# Reshaping a nanobody against a RelE/ParE family toxin

The surface this nanobody covers has two parts: a pair of helices displaying leucines, a methionine and several arginines, and a neighbouring stretch of strand and loop lined with glutamates. It belongs to a bacterial type II toxin-antitoxin system toxin of the RelE/ParE family. Nothing here is measured in a lab; every structure and outcome comes from a prediction model.

Target: MSRAYEVEFELSAMKALRRIRRADQQRILRAAHALGDDPRPDGCKKLTGAEGYRVRVGNYRIVYLVEDAVRIVTVTRIGHRREVYDR

Starting nanobody: QVQLQESGGGLVQAGDSLRLSCTTSGSTFNILSVGWFRQAPGEEREFGASIYIGGLTRYADSVKGRFTISRDNAKNTVYLQMNSLKAEDTAVYYCAAYLARPSGARRSERYWGQGTQVTVSS

Here is the predicted structure of the unmutated complex.
Amino acid sequence: MSRAYEVEFELSAMKALRRIRRADQQRILRAAHALGDDPRPDGCKKLTGAEGYRVRVGNYRIVYLVEDAVRIVTVTRIGHRREVYDR
Amino acid sequence: QVQLQESGGGLVQAGDSLRLSCTTSGSTFNILSVGWFRQAPGEEREFGASIYIGGLTRYADSVKGRFTISRDNAKNTVYLQMNSLKAEDTAVYYCAAYLARPSGARRSERYWGQGTQVTVSS
Repeated sequence: MSRAYEVEFELSAMKALRRIRRADQQRILRAAHALGDDPRPDGCKKLTGAEGYRVRVGNYRIVYLVEDAVRIVTVTRIGHRREVYDR
Repeated sequence: QVQLQESGGGLVQAGDSLRLSCTTSGSTFNILSVGWFRQAPGEEREFGASIYIGGLTRYADSVKGRFTISRDNAKNTVYLQMNSLKAEDTAVYYCAAYLARPSGARRSERYWGQGTQVTVSS
């Protein structure tokens, strides 16, 4: 099997993750790590009007960038899906 | 800056157990995960196991069921319990801390320990 992508987090995404319940943190981290094996999984969506992709994990969305040349996935934002209505 | 120090390596017989320790110090708040990697002579460094904030653990297929990673936050220490050791587990074992990418940086920071030798004789 070829080498998977490295998965990195921007500090803002890690700060958001720290505020989330531990059980949800584990689900989110598992999903983010899985992006290293397949950075464009079924169910990912390309962002509208911005660079990157998003995937849903329960009530949360993971927003990320993919750099294929260097095989890096960068998680840039983690947010509750209902946050859209407030912002 | 993050410093990592491994300990617990040594020479053992096949079937034995060892526990490796990795103590982290410095600016540890941004550590996303601590993992163990290993490198046999002439081979590339290979992922073994990792533990993330929140407690998620990941294992390479070659060590699942035999190795267990755990963490003691009070001691800033991550452990690798290695059971049922085999000759193919012989390697230098490195711990690594993976940090979230700080504001303004274009890359994550990764810090490595110096390594601890594990030798498993038949």

Numbering runs sequentially along each chain, without an antibody numbering scheme. The nanobody's binding loops are CDR1, CDR2 and CDR3. Every swap is in the nanobody, and each mutant is built on and compared with the reference, the best design so far.

## Arg58 to Ile

Should Arg58 to Ile be adopted in CDR2, the toxin is predicted to be held much more tightly. Arginine hydrogen-bonds to the toxin's His33 and rests against it; isoleucine keeps only the packing. Removing a positive charge beside an arginine-rich helix may outweigh the lost bond. This mutant becomes the reference.

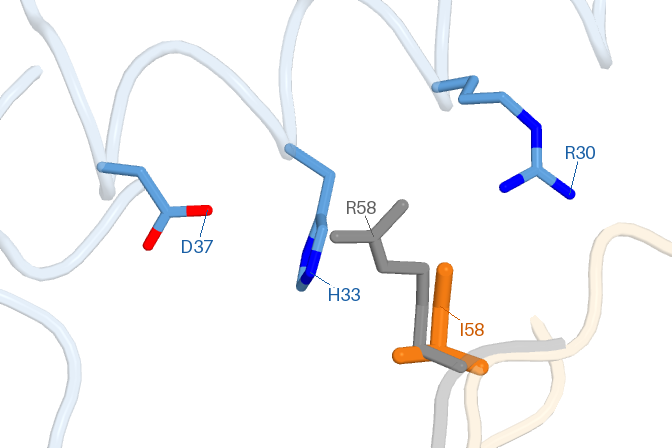
Arg58 to Ile near the toxin's Arg30, His33 and Asp37, with the old side chain gray, the new one orange and toxin residues blue. Here and below, any dashes link polar atoms that lie close in one sampled model; only those that persist from model to model count as bonds in the text.

## Gly54 to Gln, Ser108 to Gly

What these swaps produce is much weaker predicted binding. CDR2's Gly54 had a backbone hydrogen bond to the toxin's Gln26, and CDR3's Ser108 had hydrogen bonds to its Glu8. Both positions now merely graze the toxin and the nanobody shifts, so either loss could be responsible.

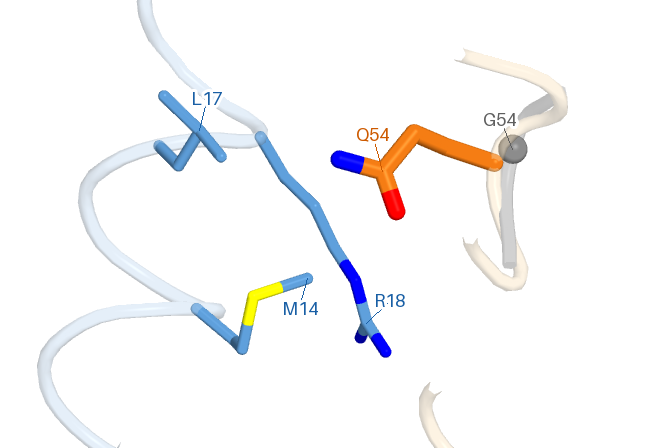
Gly54 to Gln near the toxin's Met14, Leu17 and Arg18, with the old binder overlaid on the new pose.

## Ile58 to Val, Ala100 to Asn

In this mutant, predicted recognition is far poorer than in the reference. The model cannot place the nanobody reliably. Valine shortens the side chain touching the toxin's His33, while asparagine brings a polar group to where CDR3's Ala100 meets its greasy Leu11 and Met14.

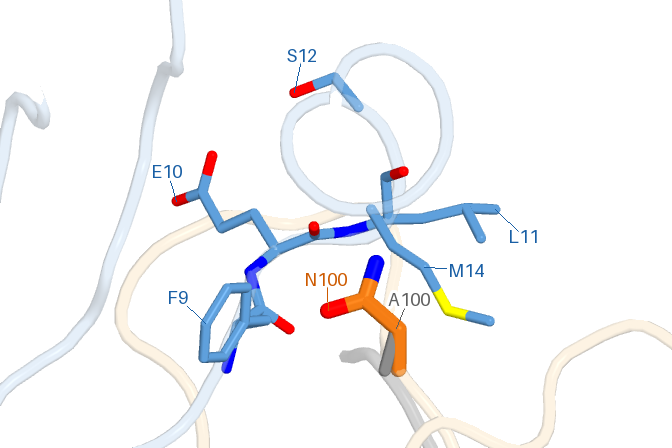
Ala100 to Asn overlaid on the earlier pose, beside toxin residues Phe9 through Ser12 and Met14.

## Leu32 to Pro, Ala100 to Met, Arg110 to Tyr

If these swaps are engineered in, the toxin is expected to find the nanobody a far looser partner. No dependable pose emerges. Proline may distort CDR1 where Leu32 lies against the toxin's Phe9 and Met14, and methionine may crowd alanine's spot. CDR3's Arg110 only brushed the toxin's Glu6.

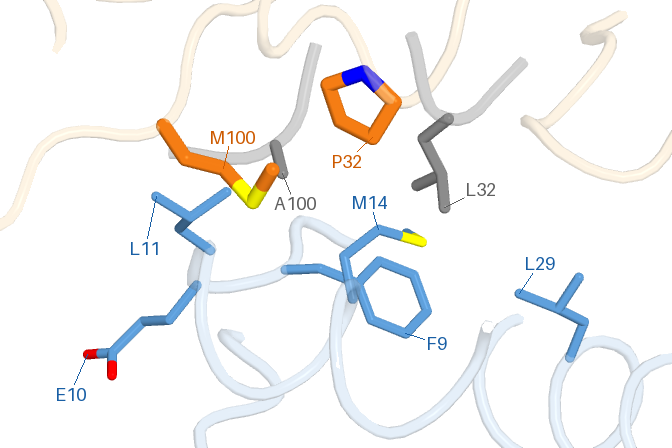
Ala100 to Met and Leu32 to Pro near the toxin's Phe9, Leu11 and Met14.

## Phe29 to Gln, Ile58 to Glu, Ser108 to Arg

Should this trio be adopted, the modelled grip weakens greatly. In CDR1, Gln29 keeps a backbone hydrogen bond to the toxin's Arg18 but loses the ring's packing, and Glu58 lets go of its His33. Arg108 gains a salt bridge to the toxin's Glu6 while giving up serine's hydrogen bonds to Glu8.

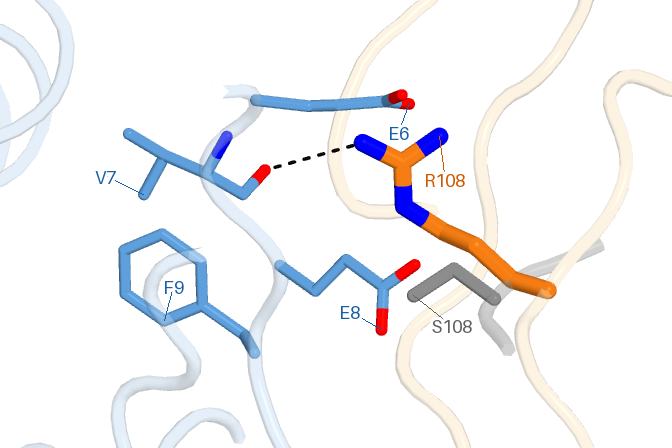
Ser108 to Arg beside the toxin's Glu6, Val7, Glu8 and Phe9.

## Phe29 to Asn, Gly54 to Ile, Arg106 to Lys

What this combination produces is much weaker predicted binding. The pose becomes uncertain. A branched isoleucine may not fit where glycine's backbone reaches the toxin's Gln26, though the ring against its Arg18 is gone too. CDR3's Arg106 had little contact to lose.

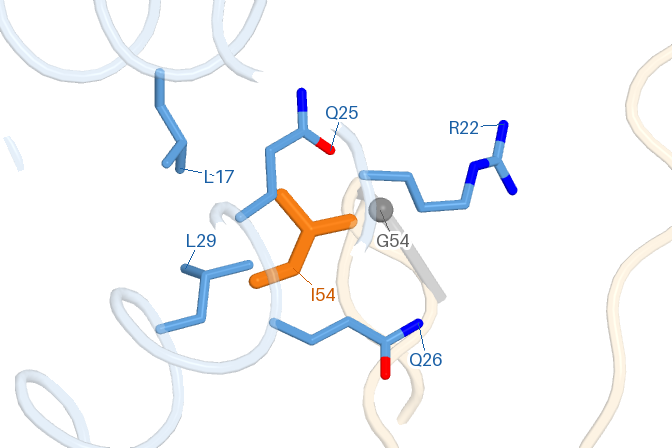
Gly54 to Ile overlaid on the earlier pose, near the toxin's Arg22, Gln25, Gln26 and Leu29.

## Tyr52 to Asn, Leu56 to Arg

In this CDR2 mutant, computed recognition is far poorer than in the reference. No convincing complex forms in the model. Both original residues cover the toxin's Leu29, and Leu56 also touches its Gln26 and Arg30. Polar replacements probably suit that leucine badly, and arginine may be repelled by Arg30.

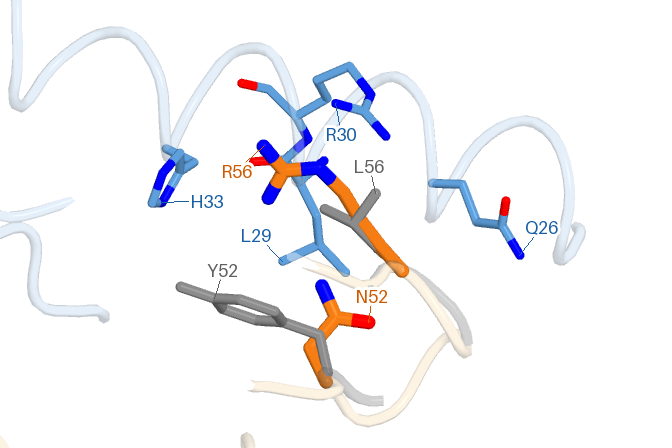
Leu56 to Arg and Tyr52 to Asn overlaid on the earlier pose, near the toxin's Gln26, Leu29, Arg30 and His33.

## Phe29 to Asp, Ile58 to Arg, Glu109 to Ile

If these changes go in, the nanobody is predicted to be a much looser partner. The model settles on no trustworthy pose. Restoring Arg58 undoes the earlier gain beside the toxin's His33, though aspartate also removes the ring against its Arg18. CDR3's Glu109 had no lasting contact.

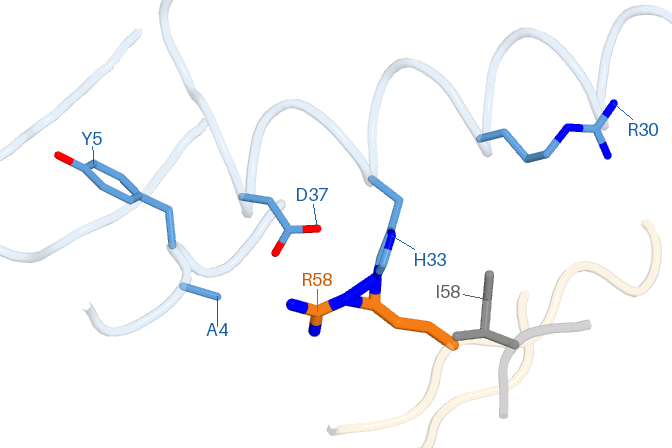
Ile58 to Arg near the toxin's Arg30, His33 and Asp37.

## Ile31 to Tyr, Arg101 to Tyr

Should both tyrosines be adopted, the toxin is expected to be held far more weakly. CDR3's Arg101 made a salt bridge to the toxin's Glu8, a hydrogen bond to Thr74 and backbone bonds to Phe9 and Leu11. In the mutant's different pose, only the Leu11 bond survives. CDR1's position 31 goes from marginal contact to nothing steady.

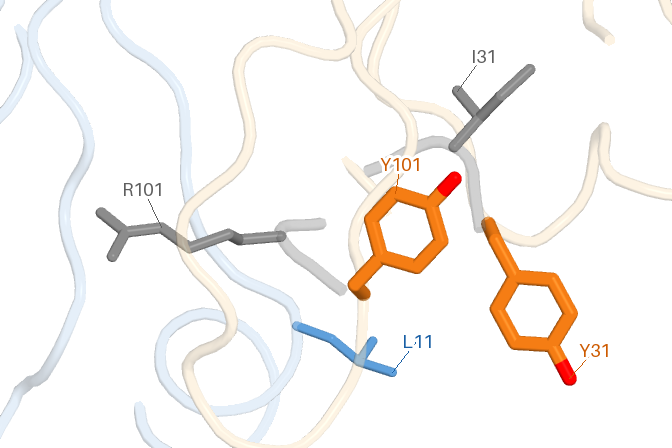
Arg101 to Tyr and Ile31 to Tyr with the toxin's Leu11, the old binder overlaid on the new pose.

## Ile58 to Lys, Ser108 to Gly

What this pair produces is much weaker modelled binding. The nanobody's placement is unreliable. Lysine returns a positive charge to the site beside the toxin's His33, and glycine lacks serine's hydroxyl for bonding to its Glu8; either could hurt.

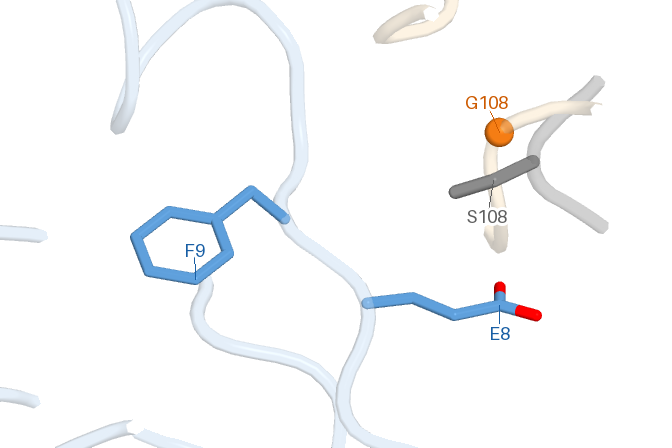
Ser108 to Gly overlaid on the earlier pose, beside the toxin's Glu8 and Phe9.

## Leu56 to Tyr, Glu109 to Pro

In this mutant, predicted recognition is improved over the reference. Tyrosine covers the same toxin residues as leucine, Gln26, Leu29 and Arg30, perhaps more fully. Proline makes no steady contact but could stiffen CDR3. The credit cannot be divided, and both swaps carry forward.

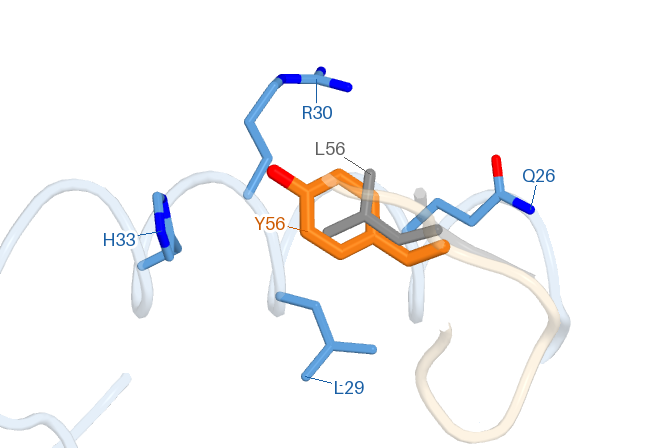
Leu56 to Tyr near the toxin's Gln26, Leu29, Arg30 and His33.

## Ser108 to Asp

If Ser108 to Asp is engineered in, the toxin should find a far looser partner, the model predicts. Serine's hydrogen bonds and packing with the toxin's Glu8 vanish. Aspartate cannot donate a side-chain hydrogen bond as serine does, and its negative charge probably repels the glutamate.

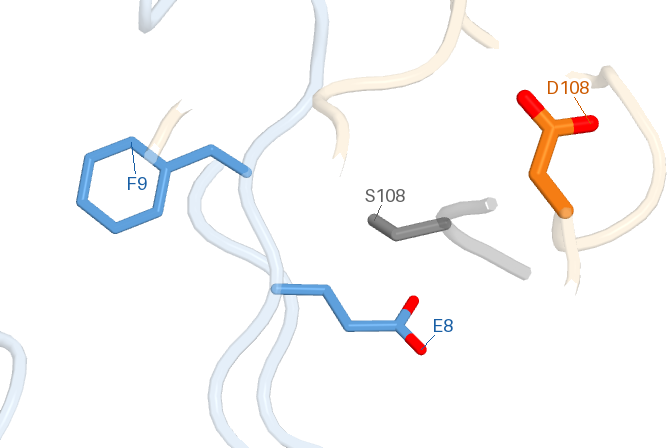
Ser108 to Asp beside the toxin's Glu8 and Phe9.

## Phe29 to Ser, Tyr56 to Leu, Gly104 to Ser

Should these swaps be adopted, the toxin is predicted to be held about equally tightly. Ser29 keeps the backbone bond to the toxin's Arg18, Leu56 still covers its Leu29 and Arg30, and CDR3's position 104 stays clear. The nanobody's Arg101 trades the toxin's Thr74 for a salt bridge to Glu10. The reference stays.

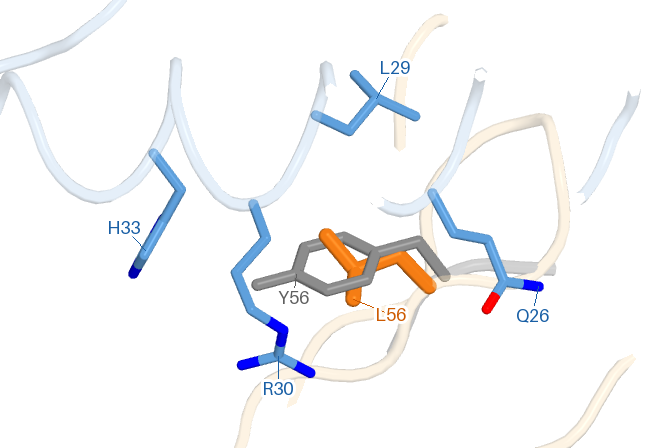
Tyr56 to Leu near the toxin's Gln26, Leu29, Arg30 and His33.

## Phe29 to Gln, Asn30 to Trp, Ile31 to Tyr

What this CDR1 rewrite produces is much weaker computed binding. Trp30 keeps asparagine's contact with the toxin's Leu11 and adds Lys15, but Gln29 loses the backbone bond to its Arg18, and Tyr31 only skims Met14. The added bulk may displace the loop.

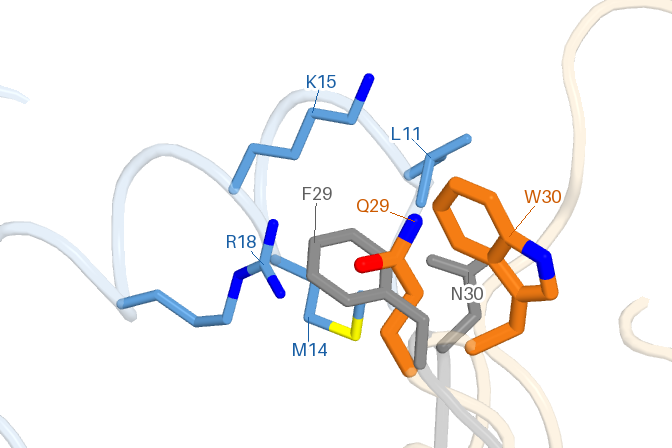
Asn30 to Trp and Phe29 to Gln near the toxin's Leu11, Met14, Lys15 and Arg18.

## Arg107 to Leu

In the Arg107 to Leu mutant, predicted recognition is poorer than in the reference. This CDR3 arginine forms a salt bridge with the toxin's Glu8 and leans on Ile72. Shorter, uncharged leucine holds on to neither, suggesting that reach and charge are useful here.

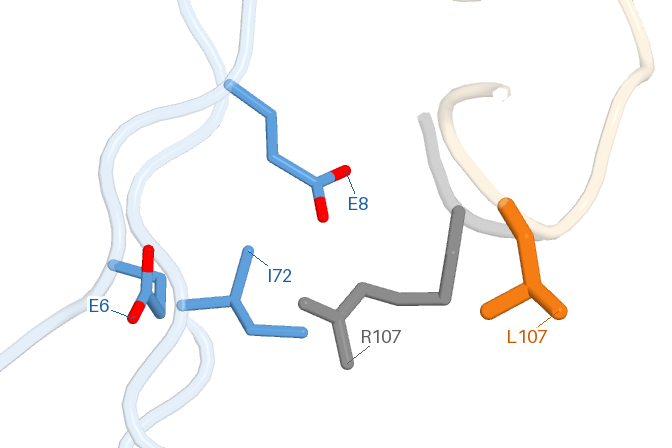
Arg107 to Leu near the toxin's Glu6, Glu8 and Ile72.

## Tyr56 to Gln

If Tyr56 to Gln is introduced, the nanobody is expected to be a much looser partner. Glutamine abandons the toxin's Gln26, Leu29 and Arg30 and only grazes His33, while neighbouring CDR2 contacts rearrange. Since leucine and tyrosine both sit well here, hydrophobic bulk seems to be what counts.

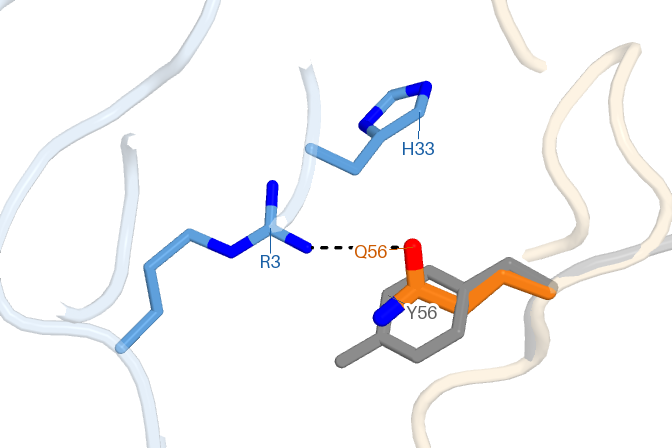
Tyr56 to Gln with the toxin's Arg3 and His33, the old binder overlaid on the new pose.

## Phe29 to Ser, Gly55 to Asp, Tyr98 to Phe

Should this set be adopted, the toxin is predicted to be held more tightly. In CDR2, Gly55 hardly met the toxin, whereas aspartate forms a salt bridge with its Arg22. That plausibly helps, though no mutant tests it alone. Ser29 retains the backbone bond to the toxin's Arg18, and CDR3's Phe98 gives up a hydrogen bond to its Val7 backbone. All three swaps join the reference.

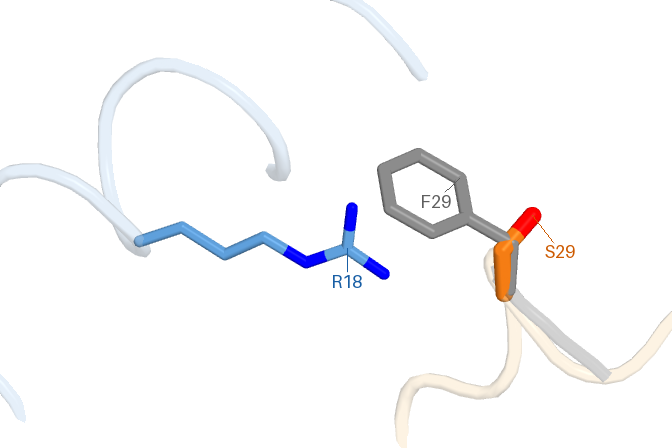
Phe29 to Ser beside the toxin's Arg18.

## Arg101 to Tyr

What Arg101 to Tyr produces on its own is much weaker predicted binding. Tyrosine keeps the backbone bonds to the toxin's Phe9 and Leu11 and hydrogen-bonds to Glu8 and Thr74, but the salt bridge is gone. The nanobody's Arg107 and Ser108 also lose contacts with Glu8. A neutral ring apparently cannot replace the charge.

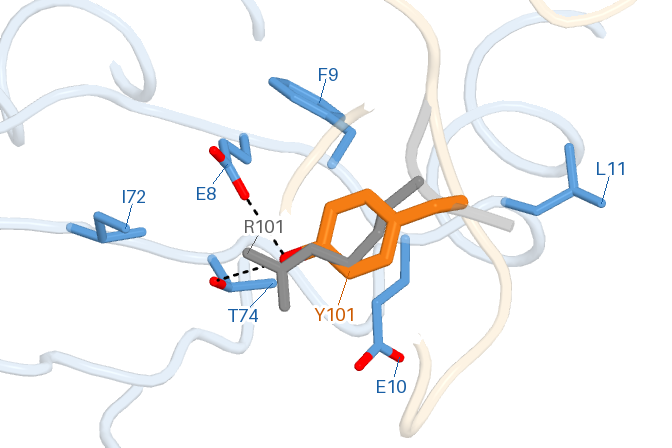
Arg101 to Tyr near the toxin's Glu8, Phe9, Glu10, Leu11, Ile72 and Thr74.

## What this toxin wants from a binder

The best design carries Ser29, Asp55, Tyr56, Ile58, Phe98 and Pro109. Its interface is modelled with confidence, and its predicted binding is far stronger than the starting nanobody's.

Final nanobody: QVQLQESGGGLVQAGDSLRLSCTTSGSTSNILSVGWFRQAPGEEREFGASIYIGDYTIYADSVKGRFTISRDNAKNTVYLQMNSLKAEDTAVYYCAAFLARPSGARRSPRYWGQGTQVTVSS

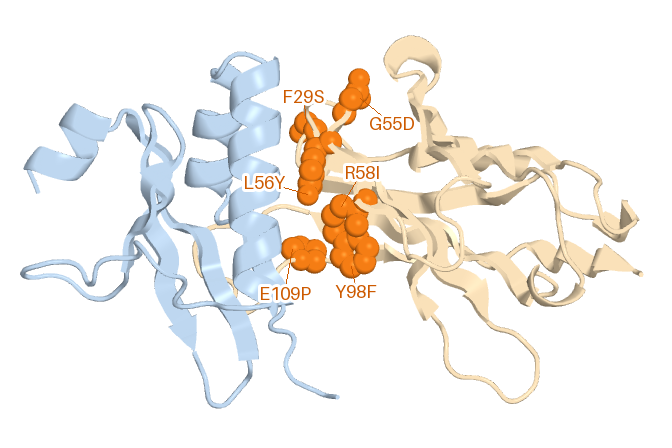
The final complex, with the toxin pale blue, the nanobody pale orange and the changed side chains as orange spheres.

Around the toxin's Glu8, the predictions favor positive charge and hydrogen-bond donors in CDR3: Arg101, Ser108 and, less critically, Arg107. Replacing any one alone weakens modelled binding, so avoid neutralizing these arginines or placing an acid at 108.

Along the helices, they favor hydrophobic CDR2 side chains: tyrosine or leucine at 56 over the toxin's Leu29, and isoleucine at 58 against its His33. Glutamine at 56 and arginine at 58 are disfavored. Aspartate at 55, facing the toxin's Arg22, looks promising.

The evidence elsewhere comes from combined swaps. It leans toward keeping the nanobody's Gly54 and Ala100 small, retaining Leu32 and Tyr52, and avoiding extra bulk at 30 and 31. Position 29 can be serine, which preserves the backbone bond to the toxin's Arg18 without a ring.